Target, an SpnB-like Rossmann fold domain-containing protein from Actinoplanes sp. DH11: LYEVQLLPAAAVEPIGDVDLVEVGGDPDVHVATSVVLARLQEALLTDRRLVVVTRGEDLALAAVRGLVRSAQSEHPGRFVLVDT

Starting binder, a 125-residue nanobody: EVQLVESGGGLVQPGGSLRLSCAASGFTISVYEMAWFRQAPGKEREGVSGIISPVDRPYYADSVKGRFTISSDNAKNTVYLQMNSLRPEDTAVYYCARQNVFSVGDLFSQKYDYWGKGTLVTVSS

Predicted structure:
Amino acid sequence: LYEVQLLPAAAVEPIGDVDLVEVGGDPDVHVATSVVLARLQEALLTDRRLVVVTRGEDLALAAVRGLVRSAQSEHPGRFVLVDT
Amino acid sequence: EVQLVESGGGLVQPGGSLRLSCAASGFTISVYEMAWFRQAPGKEREGVSGIISPVDRPYYADSVKGRFTISSDNAKNTVYLQMNSLRPEDTAVYYCARQNVFSVGDLFSQKYDYWGKGTLVTVSS
């Protein structure tokens, strides 16, 4: 008989320092994705949360949203995506 | 604690040069947009130059293009503004700022959450 004691996957880290990046305006996909990627990586290295706000419906913003959703899947509870 | 410390200001004759430094601590400049602003007496603060470090892309206000050069030294966590061919209208307090919000397309329209105390540049004969 197994006895596996699984802890809840949501060991929610205390809400501490939270950073923000907002991306909008005219799309330069390379710039938008590079800026957001750099901020995601910094947040991981510094144990900070990041809120990413996308403003608009441009294709570059869809790419940013995809990037953030991938980061959320890899690092639950670390990132918030706000689409406006 | 995030800090930005400007240095290198002073009195210079028209046509002269100065190099401003902005030493950053409490964060890594290589993942942020950094900018220089200036404010002359009785005028609104205006954008001078910025650099989008993740893509190594400098940009300039039209009034300073060809005369000013922004650069960074990531190892020293420092941003520089090389100011050449200075004119009396360049007289101002110069501020270094960190971007808090990125908006593609509009220069100097972004929110900046940390500012240095500024360094005075006086261009006068």

The site on the target comprises a strand (Leu20 to Val23), a loop (Gly24 to Pro27) and a helical face running from His30 to Glu42. At the start, the binder's CDR1 meets the Glu42 end of the helix, CDR2 lies along its hydrophobic middle, and CDR3 reaches the strand and loop. Numbering is sequential along each chain and follows no antibody scheme.

All structures are modelled, and every verdict on binding is a prediction from the modelled interface, not a measurement. Each design is made from, and compared with, the best one so far, called the reference.

## Design 1: I52M/R57K/V101M/G105L

In the starting binder, Ile52 rests on target Val31 and Val101 on target Glu22, while Arg57 grazes target Asp28 and Val31, and Gly105 grazes target Asp26. With all four changed, the design is predicted to bind worse. It settles into no reliable pose, and the blame cannot be assigned to any one edit.

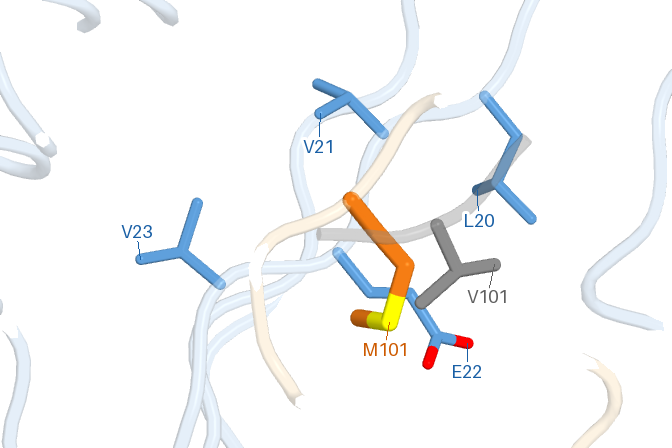
V101M beside target Leu20 to Val23, with the old side chain gray, the new one orange and target residues blue. Throughout, dashed lines are the polar contacts of just the one model drawn; the text counts only contacts that most of the models share.

## Design 2: R57V

This edit changes only Arg57, the CDR2 residue that brushes target Asp28 and Val31. The modelled interaction gets weaker, and the binder's placement becomes uncertain. Losing a positive charge near Asp28 might matter, but so faint a contact explains little.

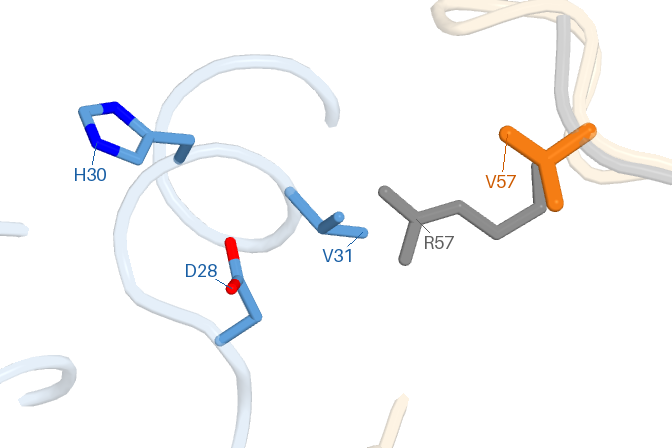
R57V with target Asp28, His30 and Val31.

## Design 3: I52L/P54F/R57S/G105Q

Binder Ile52 and Pro54 cover the target helix, the first at Val31 and the second at Val35 and Ala38; Arg57 and Gly105 make only glancing contact. The combination is a poorer predicted binder, with no dependable pose. Phenylalanine may be too bulky for the proline's place, though its effect cannot be separated from the others.

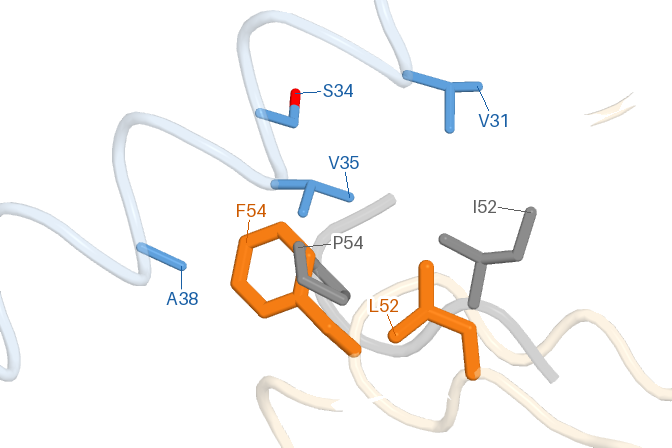
P54F and I52L with target Val31, Ser34, Val35 and Ala38.

## Design 4: V31A

The binder's own Val31, in CDR1, sits against target Ala38 and Glu42. Trimming it to alanine is predicted to be helpful, and this design becomes the reference.

Ala31 keeps both contacts, and the backbone of binder Thr28 gains a hydrogen bond to Glu42, although binder Phe102 loses its backbone bond to target Val23. The smaller side chain probably lets CDR1 settle closer to the helix.

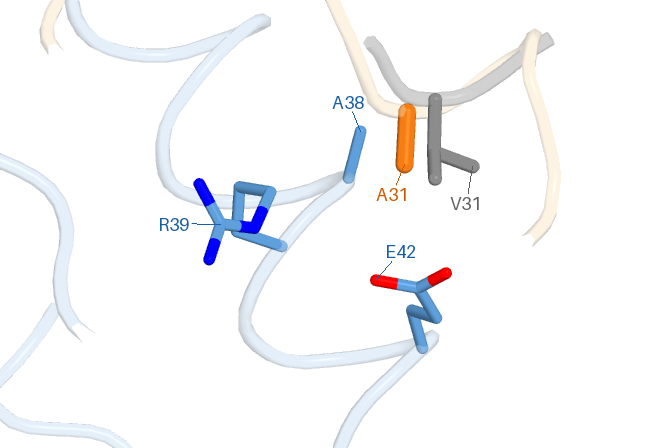
V31A with target Ala38, Arg39 and Glu42.

## Design 5: Y32I

Binder Tyr32 lies against target Arg39 and Glu42 and hydrogen-bonds to the glutamate. With isoleucine here, the design is predicted to bind far worse, and no trustworthy pose emerges. Tyrosine offers these charged residues a flat ring and a polar hydroxyl, and a branched aliphatic side chain likely replaces neither.

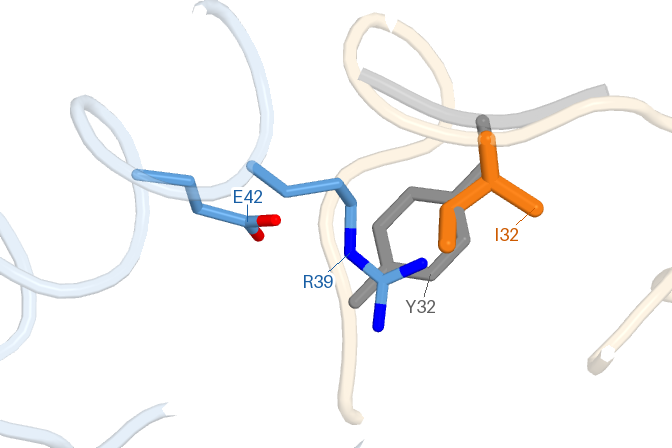
Y32I with target Arg39 and Glu42.

## Design 6: P54N

In the reference, Pro54 of CDR2 nestles against target Ser34, Val35 and Ala38. Changing it to asparagine makes the modelled interaction much weaker and leaves the pose unresolved. Proline's compact nonpolar ring probably suits this shallow patch while also holding the loop in shape.

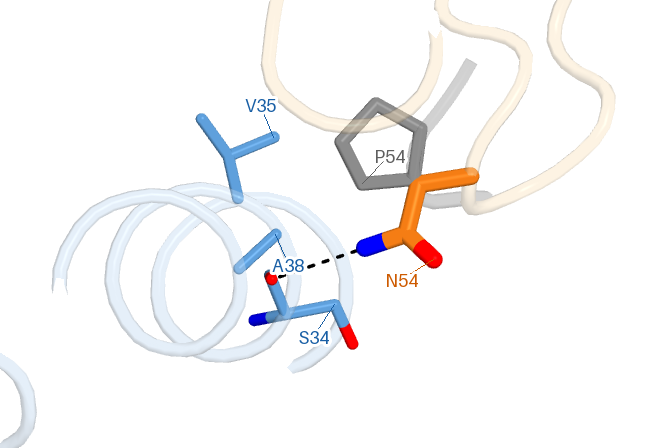
P54N with target Ser34, Val35 and Ala38.

## Design 7: V104P

Val104, in CDR3, leans on Pro27 of the target loop. The proline variant is a better predicted binder and takes over as the reference.

Pro104 still meets Pro27, and binder Phe102 now also reaches target Pro27 and Ala32. Proline restricts the backbone, so it may hold CDR3 in a shape that seats this nearby residue more fully.

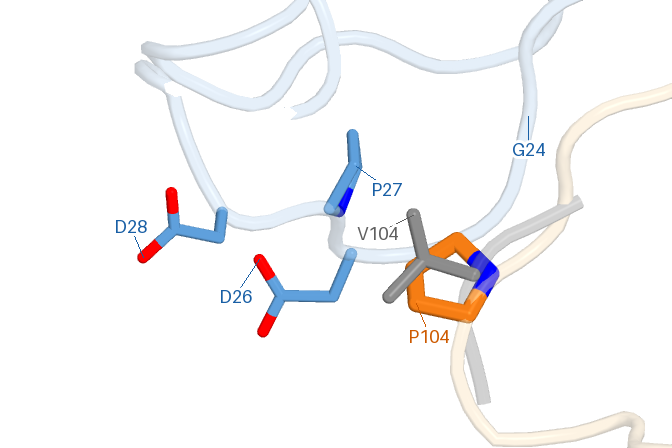
V104P with target Gly24, Asp26, Pro27 and Asp28.

## Design 8: R57T

By now binder Arg57 only skims target Val31. Threonine in its place is predicted to be harmless but brings no gain, so the reference stays.

Thr57 has no lasting target contact. Elsewhere, binder Lys111 loses both a salt bridge to target Glu22 and an unfavorable approach to target Arg55, changes that may offset each other. The contacts do not explain why threonine is tolerated when the similarly sized valine was not, though the reference has changed in between.

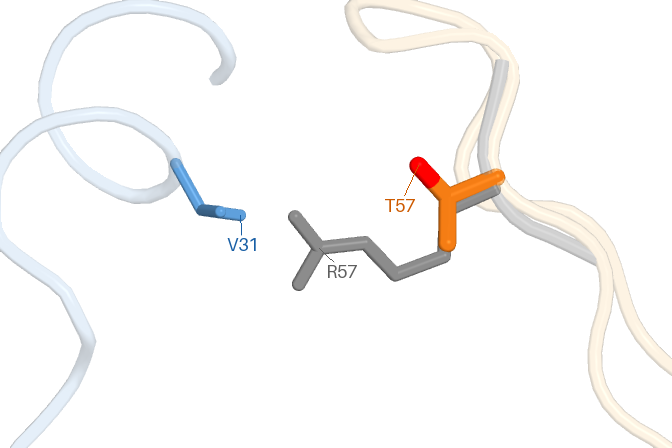
R57T with target Val31.

## Design 9: F102R

Binder Phe102 hydrogen-bonds backbone to backbone with target Glu22 and Gly24, while its ring lies on target Pro27, Val31 and Ala32. Arginine here is predicted to be harmful.

The backbone bonds survive, but the side-chain packing disappears. Binder Pro104 also leaves Pro27, and Lys111 moves away from target Glu22 and Arg55. A long, charged side chain seems a poor match for this nonpolar recess between strand and helix.

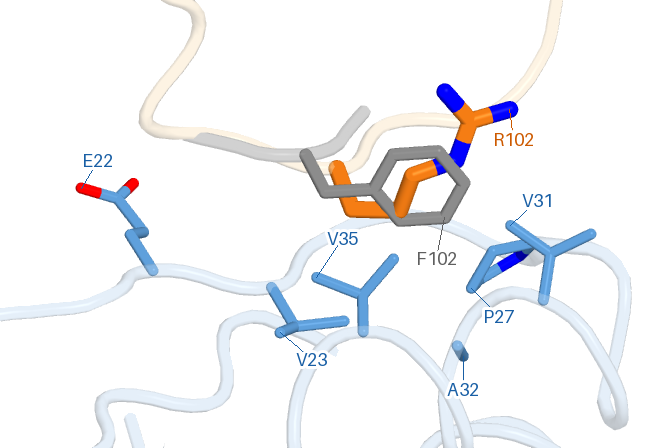
F102R with target Glu22, Val23, Pro27, Val31, Ala32 and Val35.

## Design 10: G105D

Gly105 of CDR3 has no persistent contact with the target in the reference. With aspartate, the modelled interaction gets stronger, and the edit is carried forward. Asp105 merely brushes target Gly25, too little to account for the gain; replacing a flexible glycine may steady the loop.

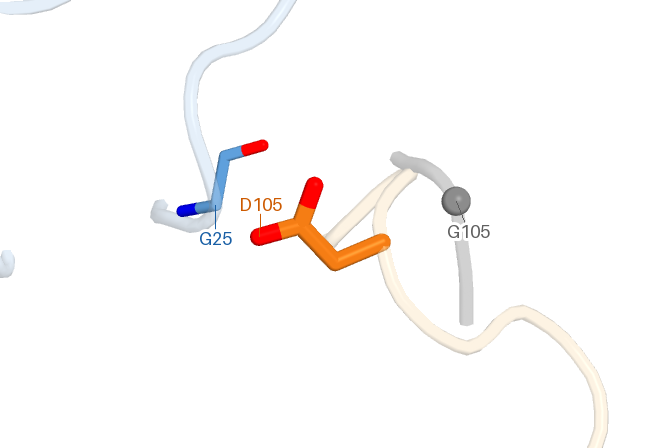
G105D with target Gly25.

## Design 11: V101K

Binder Val101 rests against Glu22 on the target strand. The lysine variant is predicted to bind worse.

Lys101 still lies along Glu22 but forms no salt bridge, and neighboring Phe102 loses its contact with target Ala32. In this version of CDR3, the edit may disturb the seating of the aromatic ring without gaining a charge pair in return.

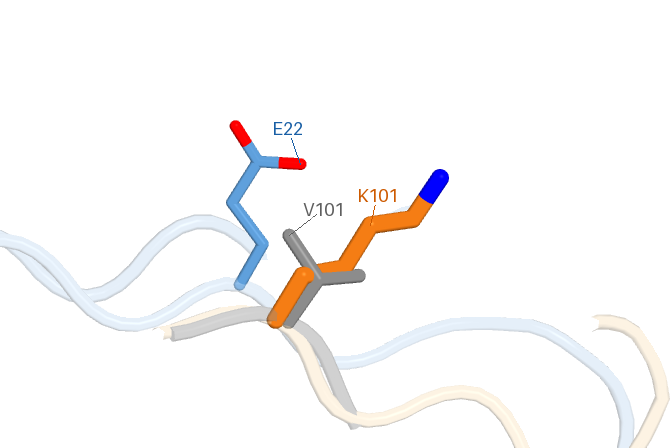
V101K with target Glu22.

## Design 12: S103Y

Binder Ser103 lightly touches target Gly24 and Gly25. Enlarging it to tyrosine leaves the modelled interaction about the same, and the edit is not kept.

Tyr103 hydrogen-bonds to target Glu22 and Arg55 and lies over Glu22, Gly24 and Gly25, but binder Phe102 again slips off target Ala32. The new contacts may simply be balanced by poorer packing next door.

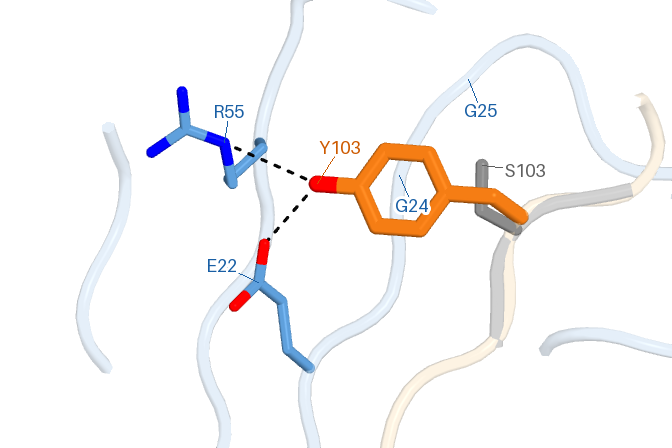
S103Y with target Glu22, Gly24, Gly25 and Arg55.

## Design 13: V101K/F102V/D106R/F108K

All four edits fall in CDR3. Val101 contacts target Glu22; Phe102 bonds to the backbone of target Glu22 and Gly24 and covers target Pro27, Val31, Ala32 and Val35; Asp106 and Phe108 make no regular contact. Together the edits are predicted to be helpful, and the design becomes the reference.

Val102 keeps the backbone bonds and fits against target Val23, Ala32 and Val35. Lys101 stays on Glu22, while Arg106 and Lys108 remain off the target. In CDR2, Ile52, Pro54 and Val55 gain packing on target Val31, Ser34 and His30, respectively, though binder Asn100 loses a backbone bond to Glu22.

A smaller residue at 102 may let the binder sit closer, and the added positive charge may suit the acidic surroundings. No single edit can be credited, but since V101K alone was predicted to be harmful, the gain likely depends on its companions.

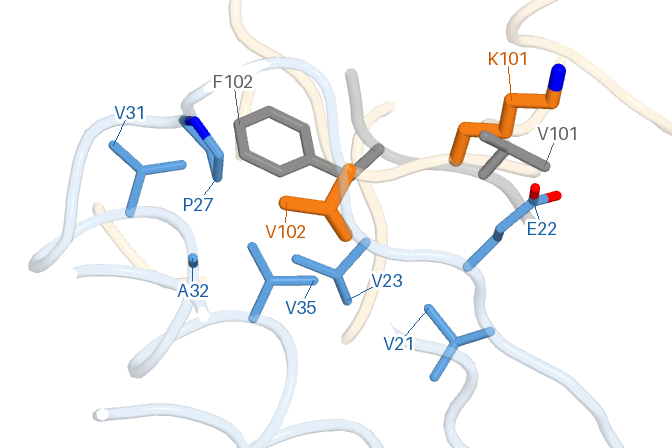
F102V and V101K with target Val21 to Val23, Pro27, Val31, Ala32 and Val35.

## Design 14: Q99S

Gln99, at the start of CDR3, just reaches target Val35 and Arg39. Shortening it to serine gives a better predicted binder, which replaces the reference.

Ser99 makes no sustained target contact, but binder Asn100 regains its backbone hydrogen bond with target Glu22. Removing the longer side chain probably gives CDR3 room to line up with the strand.

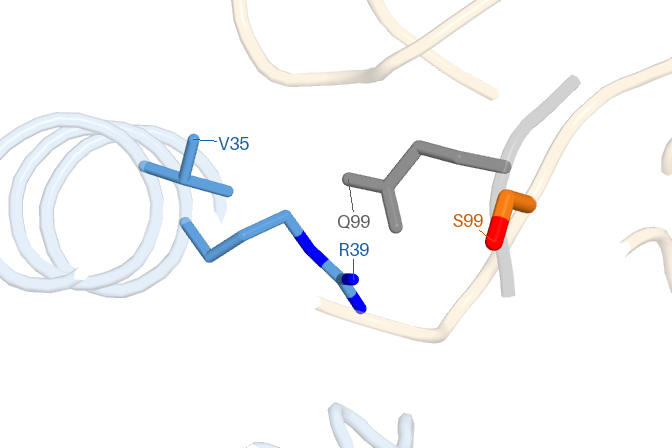
Q99S with target Val35 and Arg39.

## Design 15: P104F

Binder Pro104 now fits against target Gly25, Asp26 and Pro27. The modelled interaction gets weaker when phenylalanine replaces it.

Phe104 contacts target Glu22 and Gly24 instead, giving up the Pro27 contact that both valine and proline made. This position appears to favor a compact residue that can follow the target loop.

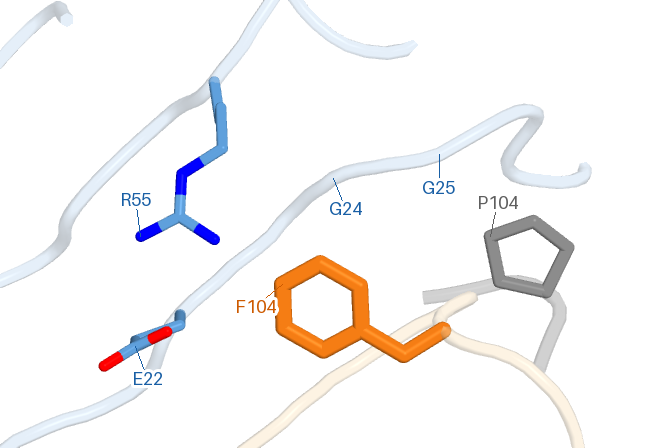
P104F with target Glu22, Gly24, Gly25 and Arg55, the old binder laid onto the new pose.

## Design 16: V102W

Binder Val102 sits among target Val23, Ala32 and Val35, with its backbone bonded to target Glu22 and Gly24. Tryptophan makes a far poorer predicted binder.

Trp102 retains the backbone bonds and touches target Val31, Ala32 and Val35, but it loses Val23, and binder Pro104 comes away from target Pro27. The recess accepts valine or phenylalanine, so the larger indole probably exceeds the available space and displaces the loop.

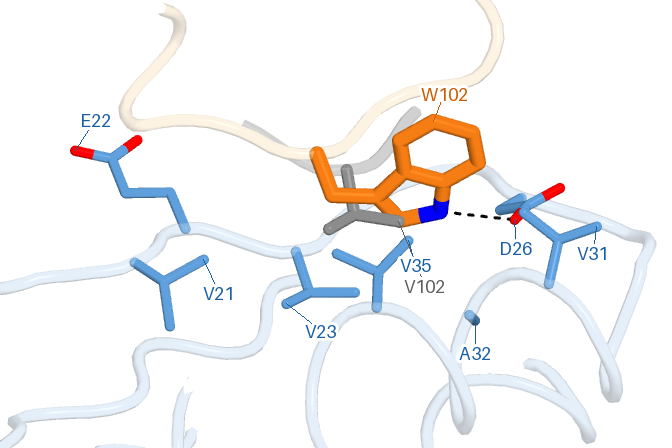
V102W with target Val21 to Val23, Asp26, Val31, Ala32 and Val35.

## Design 17: P54R

Binder Pro54 still covers target Ser34, Val35 and Ala38. With arginine there, the design is predicted to bind worse.

Arg54 keeps Ser34 and Ala38 and adds a hydrogen bond to target Gln41, but it no longer touches Val35. As with asparagine, a flexible polar residue seems unable to replace proline's close fit and rigidity, even with a new bond.

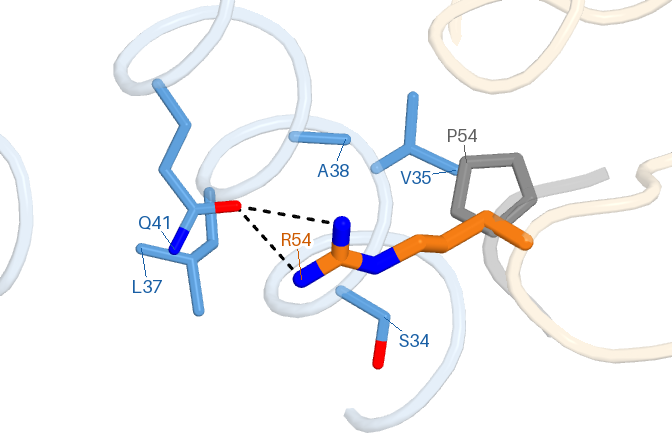
P54R with target Ser34, Val35, Leu37, Ala38 and Gln41.

## Design 18: T28L

Thr28 of CDR1 lies against target Glu42 and hydrogen-bonds to it through both backbone and side chain. Leucine leaves predicted binding essentially unchanged, and the reference keeps threonine. Leu28 preserves the backbone bond and the packing, which suggests that the hydroxyl is dispensable.

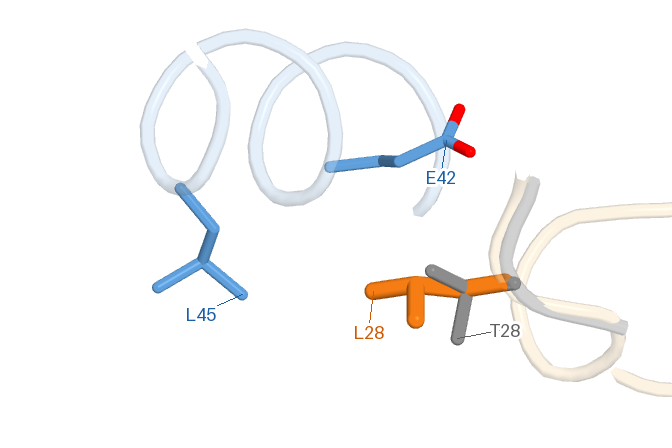
T28L with target Glu42 and Leu45.

## The best design and what the target wants

Design 14 is the best overall, carrying V31A/Q99S/V101K/F102V/V104P/G105D/D106R/F108K. It is predicted to bind far better than the starting nanobody, and its interface is modelled with confidence.

Final sequence: EVQLVESGGGLVQPGGSLRLSCAASGFTISAYEMAWFRQAPGKEREGVSGIISPVDRPYYADSVKGRFTISSDNAKNTVYLQMNSLRPEDTAVYYCARSNKVSPDRLKSQKYDYWGKGTLVTVSS

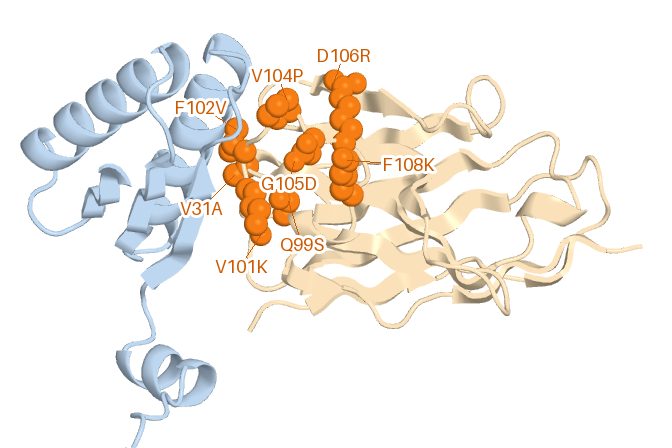
The whole final complex, with the target pale blue, the binder pale orange and side chains that differ from the start as orange spheres.

The predictions favor a close fit built largely from compact side chains and backbone hydrogen bonds. At target Arg39 and Glu42, they favor binder Tyr32, which bonds to both, with a small alanine at 31 and the backbone of residue 28 within reach of the glutamate. Along the middle of the helix, they favor proline at binder position 54, flanked by nonpolar Ile52 and Val55, although those two were never changed on their own.

In CDR3, the backbone of residues 100 and 102 pairs with the target's strand edge at Glu22 and Gly24, apparently helped by a small residue at 99. The models prefer a moderately sized hydrophobic side chain at 102, proline at 104 against the target loop, and aspartate over glycine at 105. Lys101, Val102, Arg106 and Lys108 are supported only as a group.

The predictions argue against replacing the binder's Tyr32 with isoleucine, polar residues at 54, arginine or tryptophan at 102, and a bulky ring at 104. Extra hydrogen bonds from binder positions 54 and 103 bring no predicted gain when nearby nonpolar packing is lost.